Side-chain swaps in a minibinder against an oxidoreductase

A glycine, the one residue without a side chain, lay beneath a binder methionine on the strands of the target oxidoreductase. All structures and binding effects described here were computed, not measured.

Target sequence: MTPPTPSSPPTPSSPLTPSNPLTPSRTRRPPCTLLRHEHRVVGTYVHRPELPGTVAPRPYLHPVRTLGGVTVTGLRPAEDPARLGASMAIPEVAGWNFRGGPGRRDHHGGQRHLSWLLRDPDGFVEELSWTAGGRQLLLERRTVAVRSLGTECWALDFTSALTNVTGEEIALGGAGRAGGFFWRVPRRPEPAHVFSADGEGEAAVHGRPADWLALTTDDWTLVFVGATGDTRADPWWVRTGDHPGVGSALTWQHPLPIAPADTVTRRIVTAIADTRLSLHTAARLAAQLSDRGAAV

Starting binder sequence: MVTLSRNPDDPLAAVRILHEAEPDPDARGRIRLAADGDVVLTARELIDVMRRVTGKPRLTAMEMLLFLFDHPDRIMEAVEEYDRRRR

The two are predicted to dock like this:
Amino acid sequence: MTPPTPSSPPTPSSPLTPSNPLTPSRTRRPPCTLLRHEHRVVGTYVHRPELPGTVAPRPYLHPVRTLGGVTVTGLRPAEDPARLGASMAIPEVAGWNFRGGPGRRDHHGGQRHLSWLLRDPDGFVEELSWTAGGRQLLLERRTVAVRSLGTECWALDFTSALTNVTGEEIALGGAGRAGGFFWRVPRRPEPAHVFSADGEGEAAVHGRPADWLALTTDDWTLVFVGATGDTRADPWWVRTGDHPGVGSALTWQHPLPIAPADTVTRRIVTAIADTRLSLHTAARLAAQLSDRGAAV
Amino acid sequence: MVTLSRNPDDPLAAVRILHEAEPDPDARGRIRLAADGDVVLTARELIDVMRRVTGKPRLTAMEMLLFLFDHPDRIMEAVEEYDRRRR
Repeated sequence: MTPPTPSSPPTPSSPLTPSNPLTPSRTRRPPCTLLRHEHRVVGTYVHRPELPGTVAPRPYLHPVRTLGGVTVTGLRPAEDPARLGASMAIPEVAGWNFRGGPGRRDHHGGQRHLSWLLRDPDGFVEELSWTAGGRQLLLERRTVAVRSLGTECWALDFTSALTNVTGEEIALGGAGRAGGFFWRVPRRPEPAHVFSADGEGEAAVHGRPADWLALTTDDWTLVFVGATGDTRADPWWVRTGDHPGVGSALTWQHPLPIAPADTVTRRIVTAIADTRLSLHTAARLAAQLSDRGAAV
Repeated sequence: MVTLSRNPDDPLAAVRILHEAEPDPDARGRIRLAADGDVVLTARELIDVMRRVTGKPRLTAMEMLLFLFDHPDRIMEAVEEYDRRRR
């Protein structure tokens, strides 16, 4: 039996030219940005998805693919339709749920696209609002870039800068549910393997900080790297079973207060390879992405 | 005109101006960039400085932005040196 692979989200409408500009396309497809490594599409960013409020609607990356075309993100499995590819999800922002799913209370917020500050084939800078109860709580500047790592892999460079725009102190998280950057992968019949800079296996990695971790299968490897000191200090959230995934949890057990007008920034760089990688190779990629700078 | 300074928001503004000037930086990119008001560069001059520092003959807007995020002091130092030499 082939392992289930989630279908890709609808692509933007085909390049067919409508014959009447007053008549919209026949298919409803959310707008998206295609991310390219050289000339190959390796990622799709959906910035205005049509989602029910119970999943805390938010922009997401899906599908994201290896250079060999293997999809490494999962979207809306039936058992947990709030799992949305690679995206930011925080279960408590000033008391509101921006992660979706069952929670303490069904007070769900949403992330809304505001504008593109830069938008190119190899990446973008986006401004978003985090809005709940008719009020904007956060302004986010989100930077996503495609980086080349030679001929066999590439990296997705994701930065979230969250600014408190309420005029009063707010708190993120605190209630035992991880919040931050999440990467949901497709369902698998066999568990993925996980190892980090500091240990091997889900029990050794989950809930702990590490400079990097790798989630690997026979078909692909993802190496998640905390690109800044603040990001490396956050614990990793890891699942290797039926619904595998990784989270960089900027908040989890303890609330993270943000003073008025202050900004919290996190940067996760993910190397994406077509094959199972050894610990040695994953560590080399992680070092390259953590220390990447101009050679000159 | 965009000011290039040690303020981290200035790199995005500078990159956006350079991005708009990329097809013809001399014709469209007669843009004066000043670090704290001290240095004014055209888009071509800033692109040339960045190419020299990075060693890359071509840079995308995202590559420039990420380099400025990762190594702001290197670019500011190179701009100051360029300005010193041309005076």

That glycine was target Gly123, covered by Met62 from helix 3 of the 87-residue binder. Helix 3 also reached target Arg147 and Arg267, while helix 1 lay against target Leu117, Leu118, Val125 and Arg141. Each mutant was made from, and compared with, the best design so far, called the template.

1. The swap p.Leu12Glu replaced a helix 1 leucine that touched target Leu117, Val125 and Arg141. The mutant was predicted to bind about as well as the template, which was kept. Glu12 formed a salt bridge with target Arg141 while binder Asp9 lost its own, suggesting an exchange of partners with little net gain.

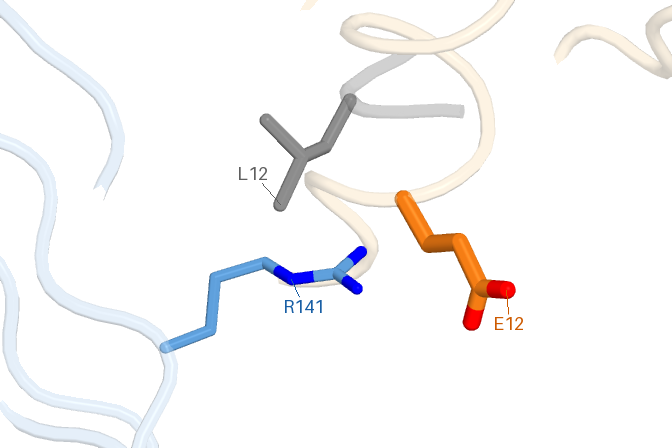
Swap p.Leu12Glu beside target Arg141, with the old binder laid onto the new pose (old side chain gray, new orange, target blue). Only one of the repeated predictions is pictured each time, with dashes for its possible hydrogen bonds; the text goes by what most predictions agree on, which may be fewer bonds.

2. In helix 3, p.Asp70Glu lengthened an acid paired with target Arg267. No net effect on binding was predicted, and the template stayed. Glu70 bridged target Arg147 and Arg267 but approached target Asp157, whose like charge may have offset the added attraction.

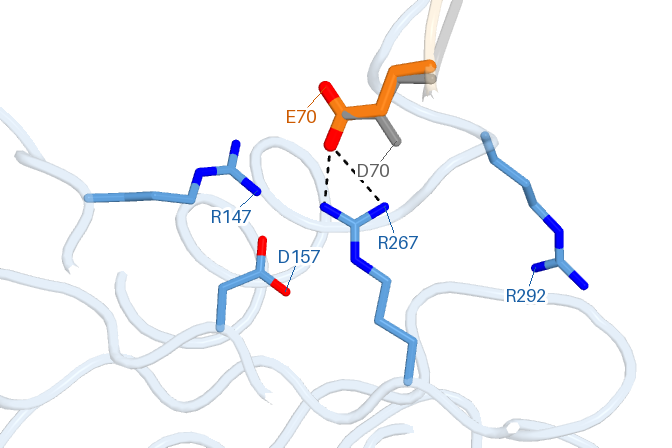
Swap p.Asp70Glu with target Arg147, Asp157, Arg267 and Arg292.

3. This mutant combined p.Met62Phe and p.Arg74Ala. Met62 had rested on target Asp122, Gly123, Phe124 and Ala145; Arg74, in helix 4, had no stable contact. The template was by far the better predicted binder. The mutant could not be placed reliably. A rigid ring may fit poorly where flexible methionine lay, but neither swap was tested alone.

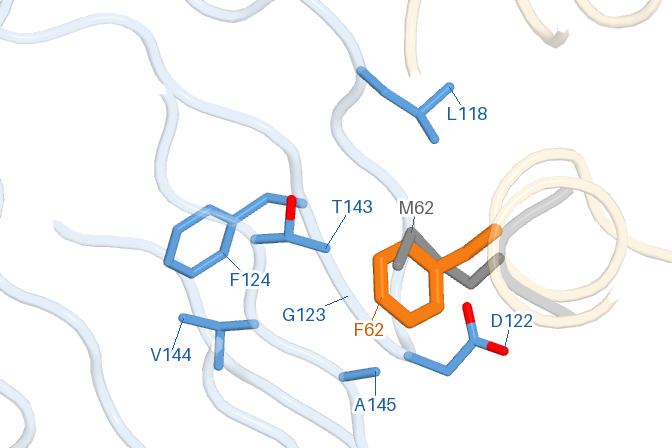
Swap p.Met62Phe with target residues including Asp122, Gly123, Phe124 and Ala145.

4. The swaps p.Arg52Glu in helix 2 and p.Phe69Trp in helix 3 replaced residues without lasting target contacts. When they were introduced, predicted binding improved, and the mutant became the template. Trp69 lay against target Thr143 and Thr159, and binder Phe67 reached target Val296. The larger indole plausibly covered more of the strands, although an indirect contribution from Glu52, which found no partner, could not be excluded.

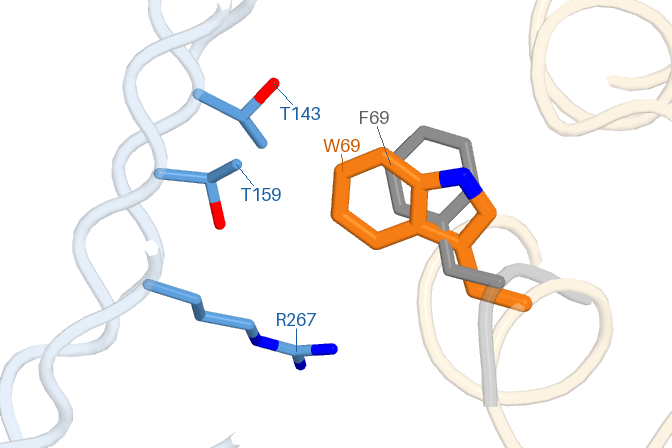
Swap p.Phe69Trp with target Thr143, Thr159 and Arg267.

5. The pair p.Thr54Ala and p.Leu66Trp altered a helix 2 threonine touching target Val296 and a helix 3 leucine touching target Arg147. The mutant was predicted to bind far worse. Ala54 only grazed target Val296, Trp66 met target Arg147 and Ala295, and binder Met62 traded target Thr143 for Leu118. Either lost threonine packing or displacement by the bulky tryptophan could have been responsible.

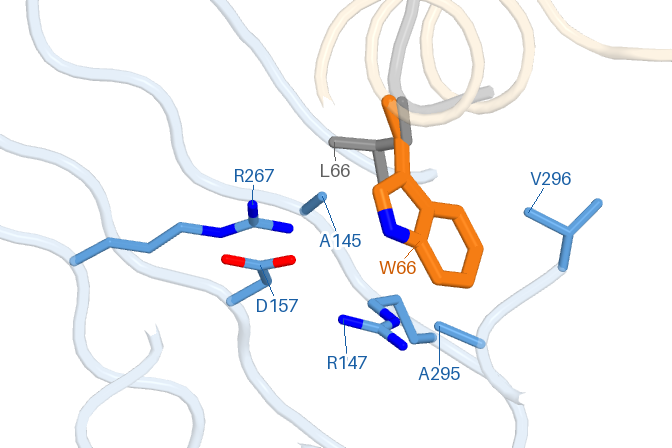
Swap p.Leu66Trp with target residues including Arg147, Ala295 and Val296.

6. The swap p.Ala27Val enlarged a loop residue that did not engage the target. It seemed to do nothing for predicted binding and was not kept. Val27 likewise found no partner, which probably explained the result, although binder Leu12 lost contact with target Arg141, and binder Phe67 with target Val296.

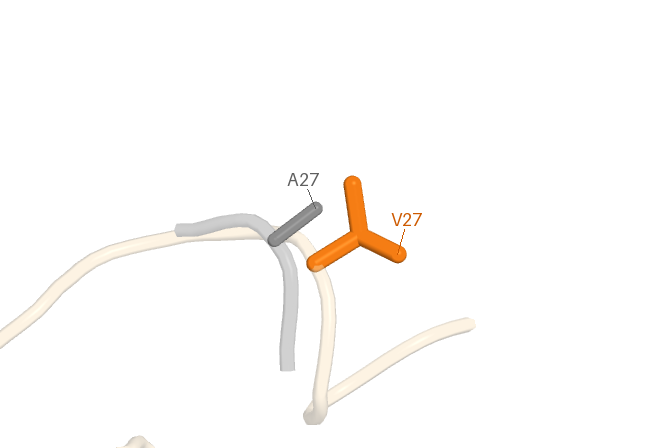
Swap p.Ala27Val, with no target residue close enough to draw.

7. This mutant carried p.Asp10Glu, p.Arg44Ser, p.Ala61Gly and p.Trp69Arg. Asp10 (helix 1) and Arg44 (helix 2) had no stable contacts; in helix 3, Ala61 touched target Leu118, and Trp69 target Thr143 and Thr159. The mutant was expected to stick less well than the template. Gly61 and binder Met62 gained backbone hydrogen bonds to target Asp120, but Arg69 left the threonines and sat against target Arg267. Lost packing and charge repulsion were likely, though unseparated, causes.

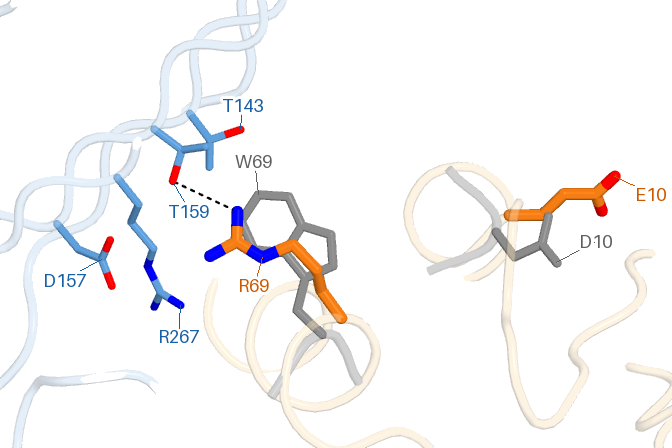
Swaps p.Trp69Arg and p.Asp10Glu with target Thr143, Asp157, Thr159 and Arg267.

8. The binder was changed by p.Lys56Ile, p.Ala61His, p.Asp70Gln and p.Arg74Trp. Loop residue Lys56 had brushed target Val296, Ala61 touched target Leu118, Asp70 engaged target Arg267 and Arg292, and Arg74 had no partner. Severe impairment of binding was predicted. No dependable pose emerged, so contacts could not show which swap mattered.

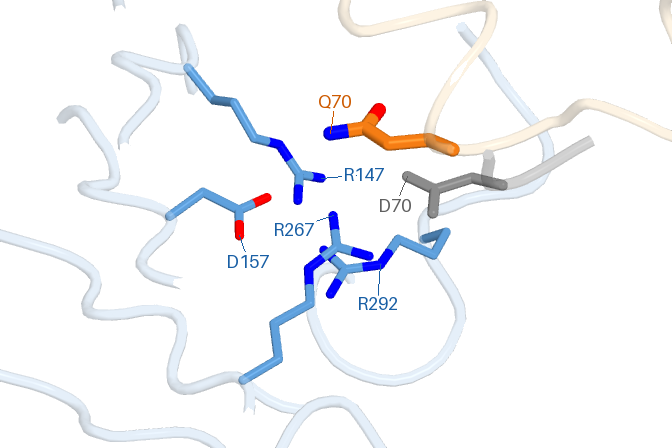
Swap p.Asp70Gln, laid onto the template's pose, with target Arg147, Asp157, Arg267 and Arg292.

9. In helix 3, p.Leu65Tyr replaced a leucine that only just reached target Val125 and Thr143. Of the two designs, the template was the better predicted binder. Tyr65 made fuller contact with both residues, but binder Met62 traded target Thr143 for Leu118. Target Arg141 lost binder Leu12 and switched its salt bridge from binder Asp9 to Asp10. The ring may have gained its contacts by crowding its neighbors.

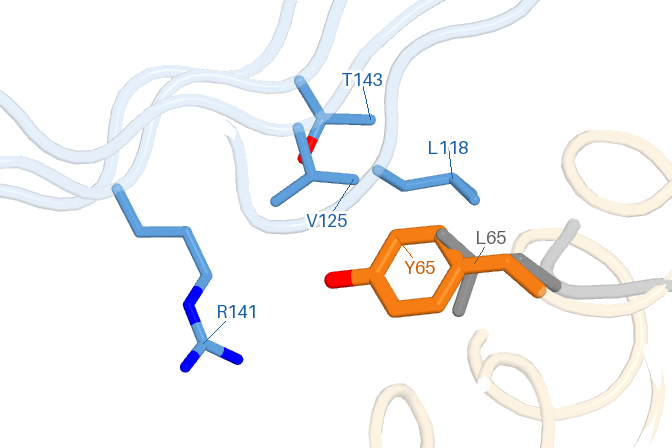
Swap p.Leu65Tyr with target Leu118, Val125, Arg141 and Thr143.

10. This mutant combined p.Met62Trp, p.Glu63Lys, p.Asp70Gln and p.Arg74Leu. Met62 had covered the patch around target Gly123, Glu63 sat near the like-charged target Asp122, Asp70 paired with target Arg267, and Arg74 lacked a partner. With these swaps, predicted binding was greatly weakened, and the binder's position became uncertain. Excess bulk at position 62 would be consistent with mutant 3, but both mutants also lacked Arg74.

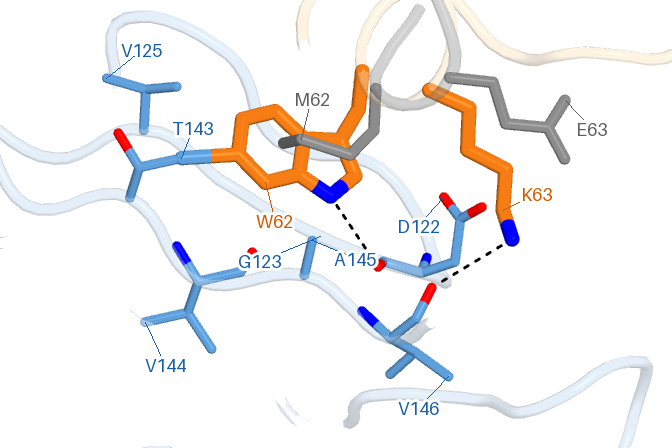
Swaps p.Met62Trp and p.Glu63Lys with target residues including Asp122, Gly123 and Ala145.

11. The swaps p.Lys56Met and p.Arg74Gln neutralized a lysine that skimmed target Val296 and an arginine with no lasting target contact. The mutant was predicted to bind far worse and had no reliable pose. The sparse original contacts did not explain so large a loss.

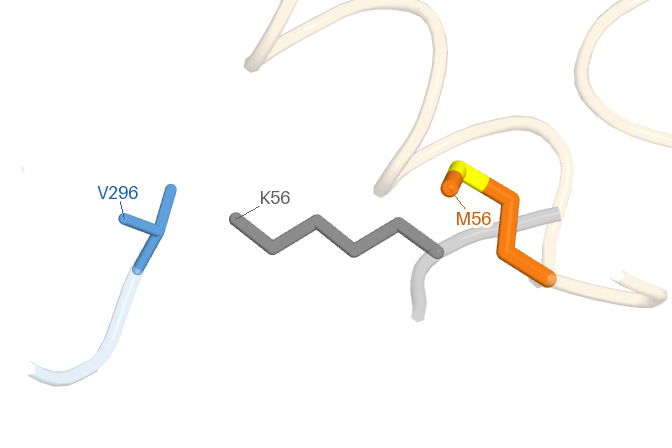
Swap p.Lys56Met, laid onto the template's pose, with target Val296.

12. Alone, p.Lys56Ile replaced the same loop lysine beside target Val296. The change seemed to hurt predicted binding badly. The binder adopted a different pose, in which Ile56 had no stable target contact. Lysine may have supported the loop's shape or the binder's charge balance in a way that nonpolar residues could not, which would also fit mutants 8 and 11.

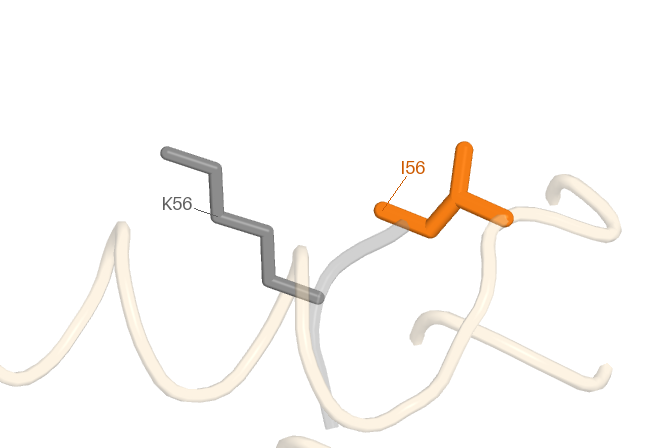
Swap p.Lys56Ile, with the old binder laid onto the new pose and no target residue close enough to draw.

13. This mutant carried p.His19Arg, p.Ala61Val, p.Met62Val and p.Asp70Gln. His19 (helix 1) and Ala61 had touched target Leu118, Met62 covered the glycine patch, and Asp70 paired with target Arg267. The mutant was predicted to hold the target far less well than the template. Arg19 gained a salt bridge to target Asp120 and a hydrogen bond to the target Arg119 backbone, and Val61 stayed on target Leu118. However, Val62 reached only target Gly123 and Ala145, and Gln70 reduced its salt bridge to a hydrogen bond. These losses probably outweighed the gains.

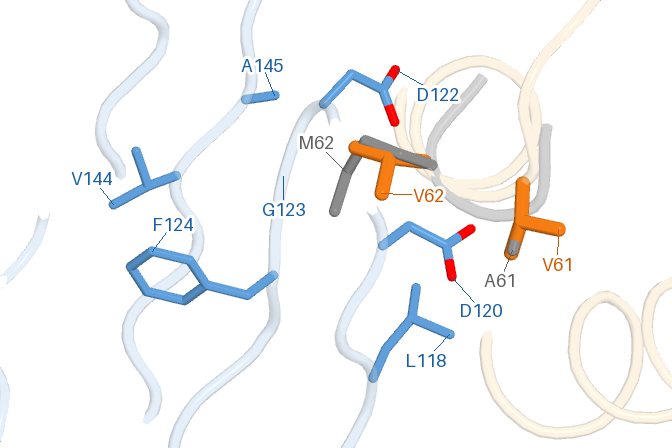
Swaps p.Met62Val and p.Ala61Val with target residues including Leu118, Gly123, Phe124 and Ala145.

14. The binder received p.Arg16Gln, p.Ile17Val and p.Pro23Arg in helix 1, and p.Asp83Ala in helix 4. Only Arg16 had engaged the target, lying against its Leu117 and hydrogen bonding to that residue's backbone. Enhanced binding was predicted, and the mutant became the template. Gln16 kept the hydrogen bond, while target Arg141 exchanged binder Asp9 for Asp10 and lost binder Leu12. These contacts neither explained the gain nor singled out a swap.

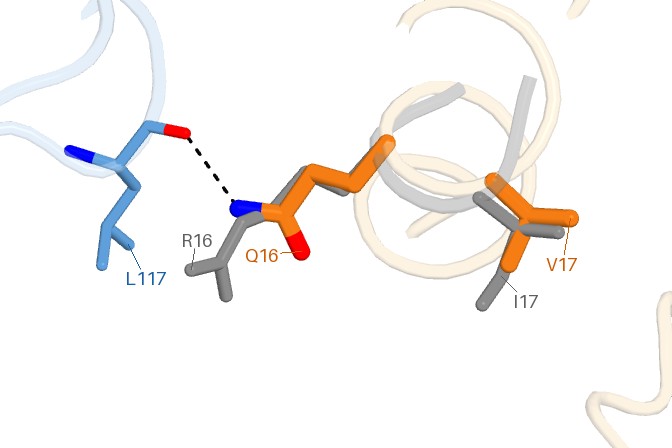
Swaps p.Arg16Gln and p.Ile17Val with target Leu117.

15. In helix 1, p.Pro11Ile replaced a proline without a target partner. The mutant was the better predicted binder and was adopted. Ile11 made no stable contact either, but target Arg141 returned to binder Asp9 and Leu12, and target Leu118 gained binder Leu12 while losing Ala61. Removing proline's backbone constraint may have let the helix settle more favorably.

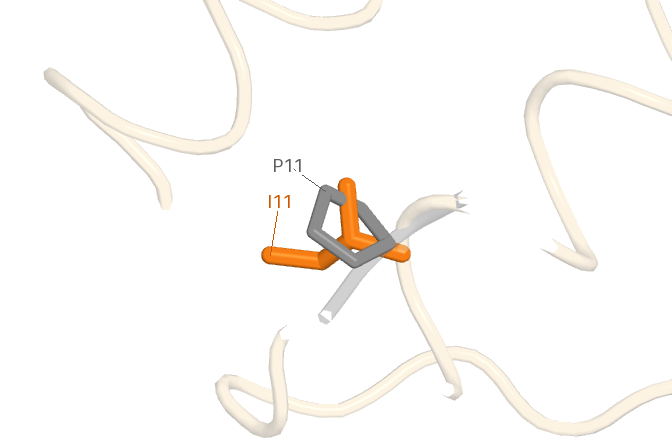
Swap p.Pro11Ile, with no target residue close enough to draw.

Mutant 15 was the best design overall, carrying p.Pro11Ile, p.Arg16Gln, p.Ile17Val, p.Pro23Arg, p.Arg52Glu, p.Phe69Trp and p.Asp83Ala. It had a confidently modelled interface and was predicted to bind far better than the starting binder.

Final binder sequence: MVTLSRNPDDILAAVQVLHEAERDPDARGRIRLAADGDVVLTARELIDVMREVTGKPRLTAMEMLLFLWDHPDRIMEAVEEYARRRR

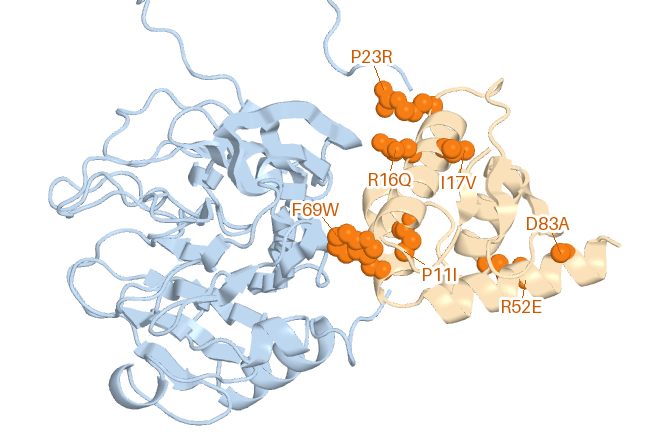
The final complex, with the target pale blue, the binder pale orange and side chains that differ from the start as orange spheres.

On binder helix 3, the predictions favored a flexible methionine at 62 over target Gly123, leucine at 66 against target Arg147, tryptophan at 69 across target Thr143 and Thr159, and either acid at 70 facing target Arg267. On helix 1, the favored design placed an acid near target Arg141, leucine at 12 on the nonpolar strand residues (glutamate was tolerated), and a hydrogen bond donor at 16 for the target Leu117 backbone. Binder His19 and Thr60 supplied hydrogen bonds to target Asp120 and Asp122, respectively. Outside the main contacts, isoleucine was preferred to proline at 11, and lysine to nonpolar residues at 56. The predictions disfavored tyrosine at 65 and, on the weaker evidence of combined swaps, aromatics or valine at 62, tryptophan at 66, arginine at 69, glutamine at 70 and removal of binder Arg74.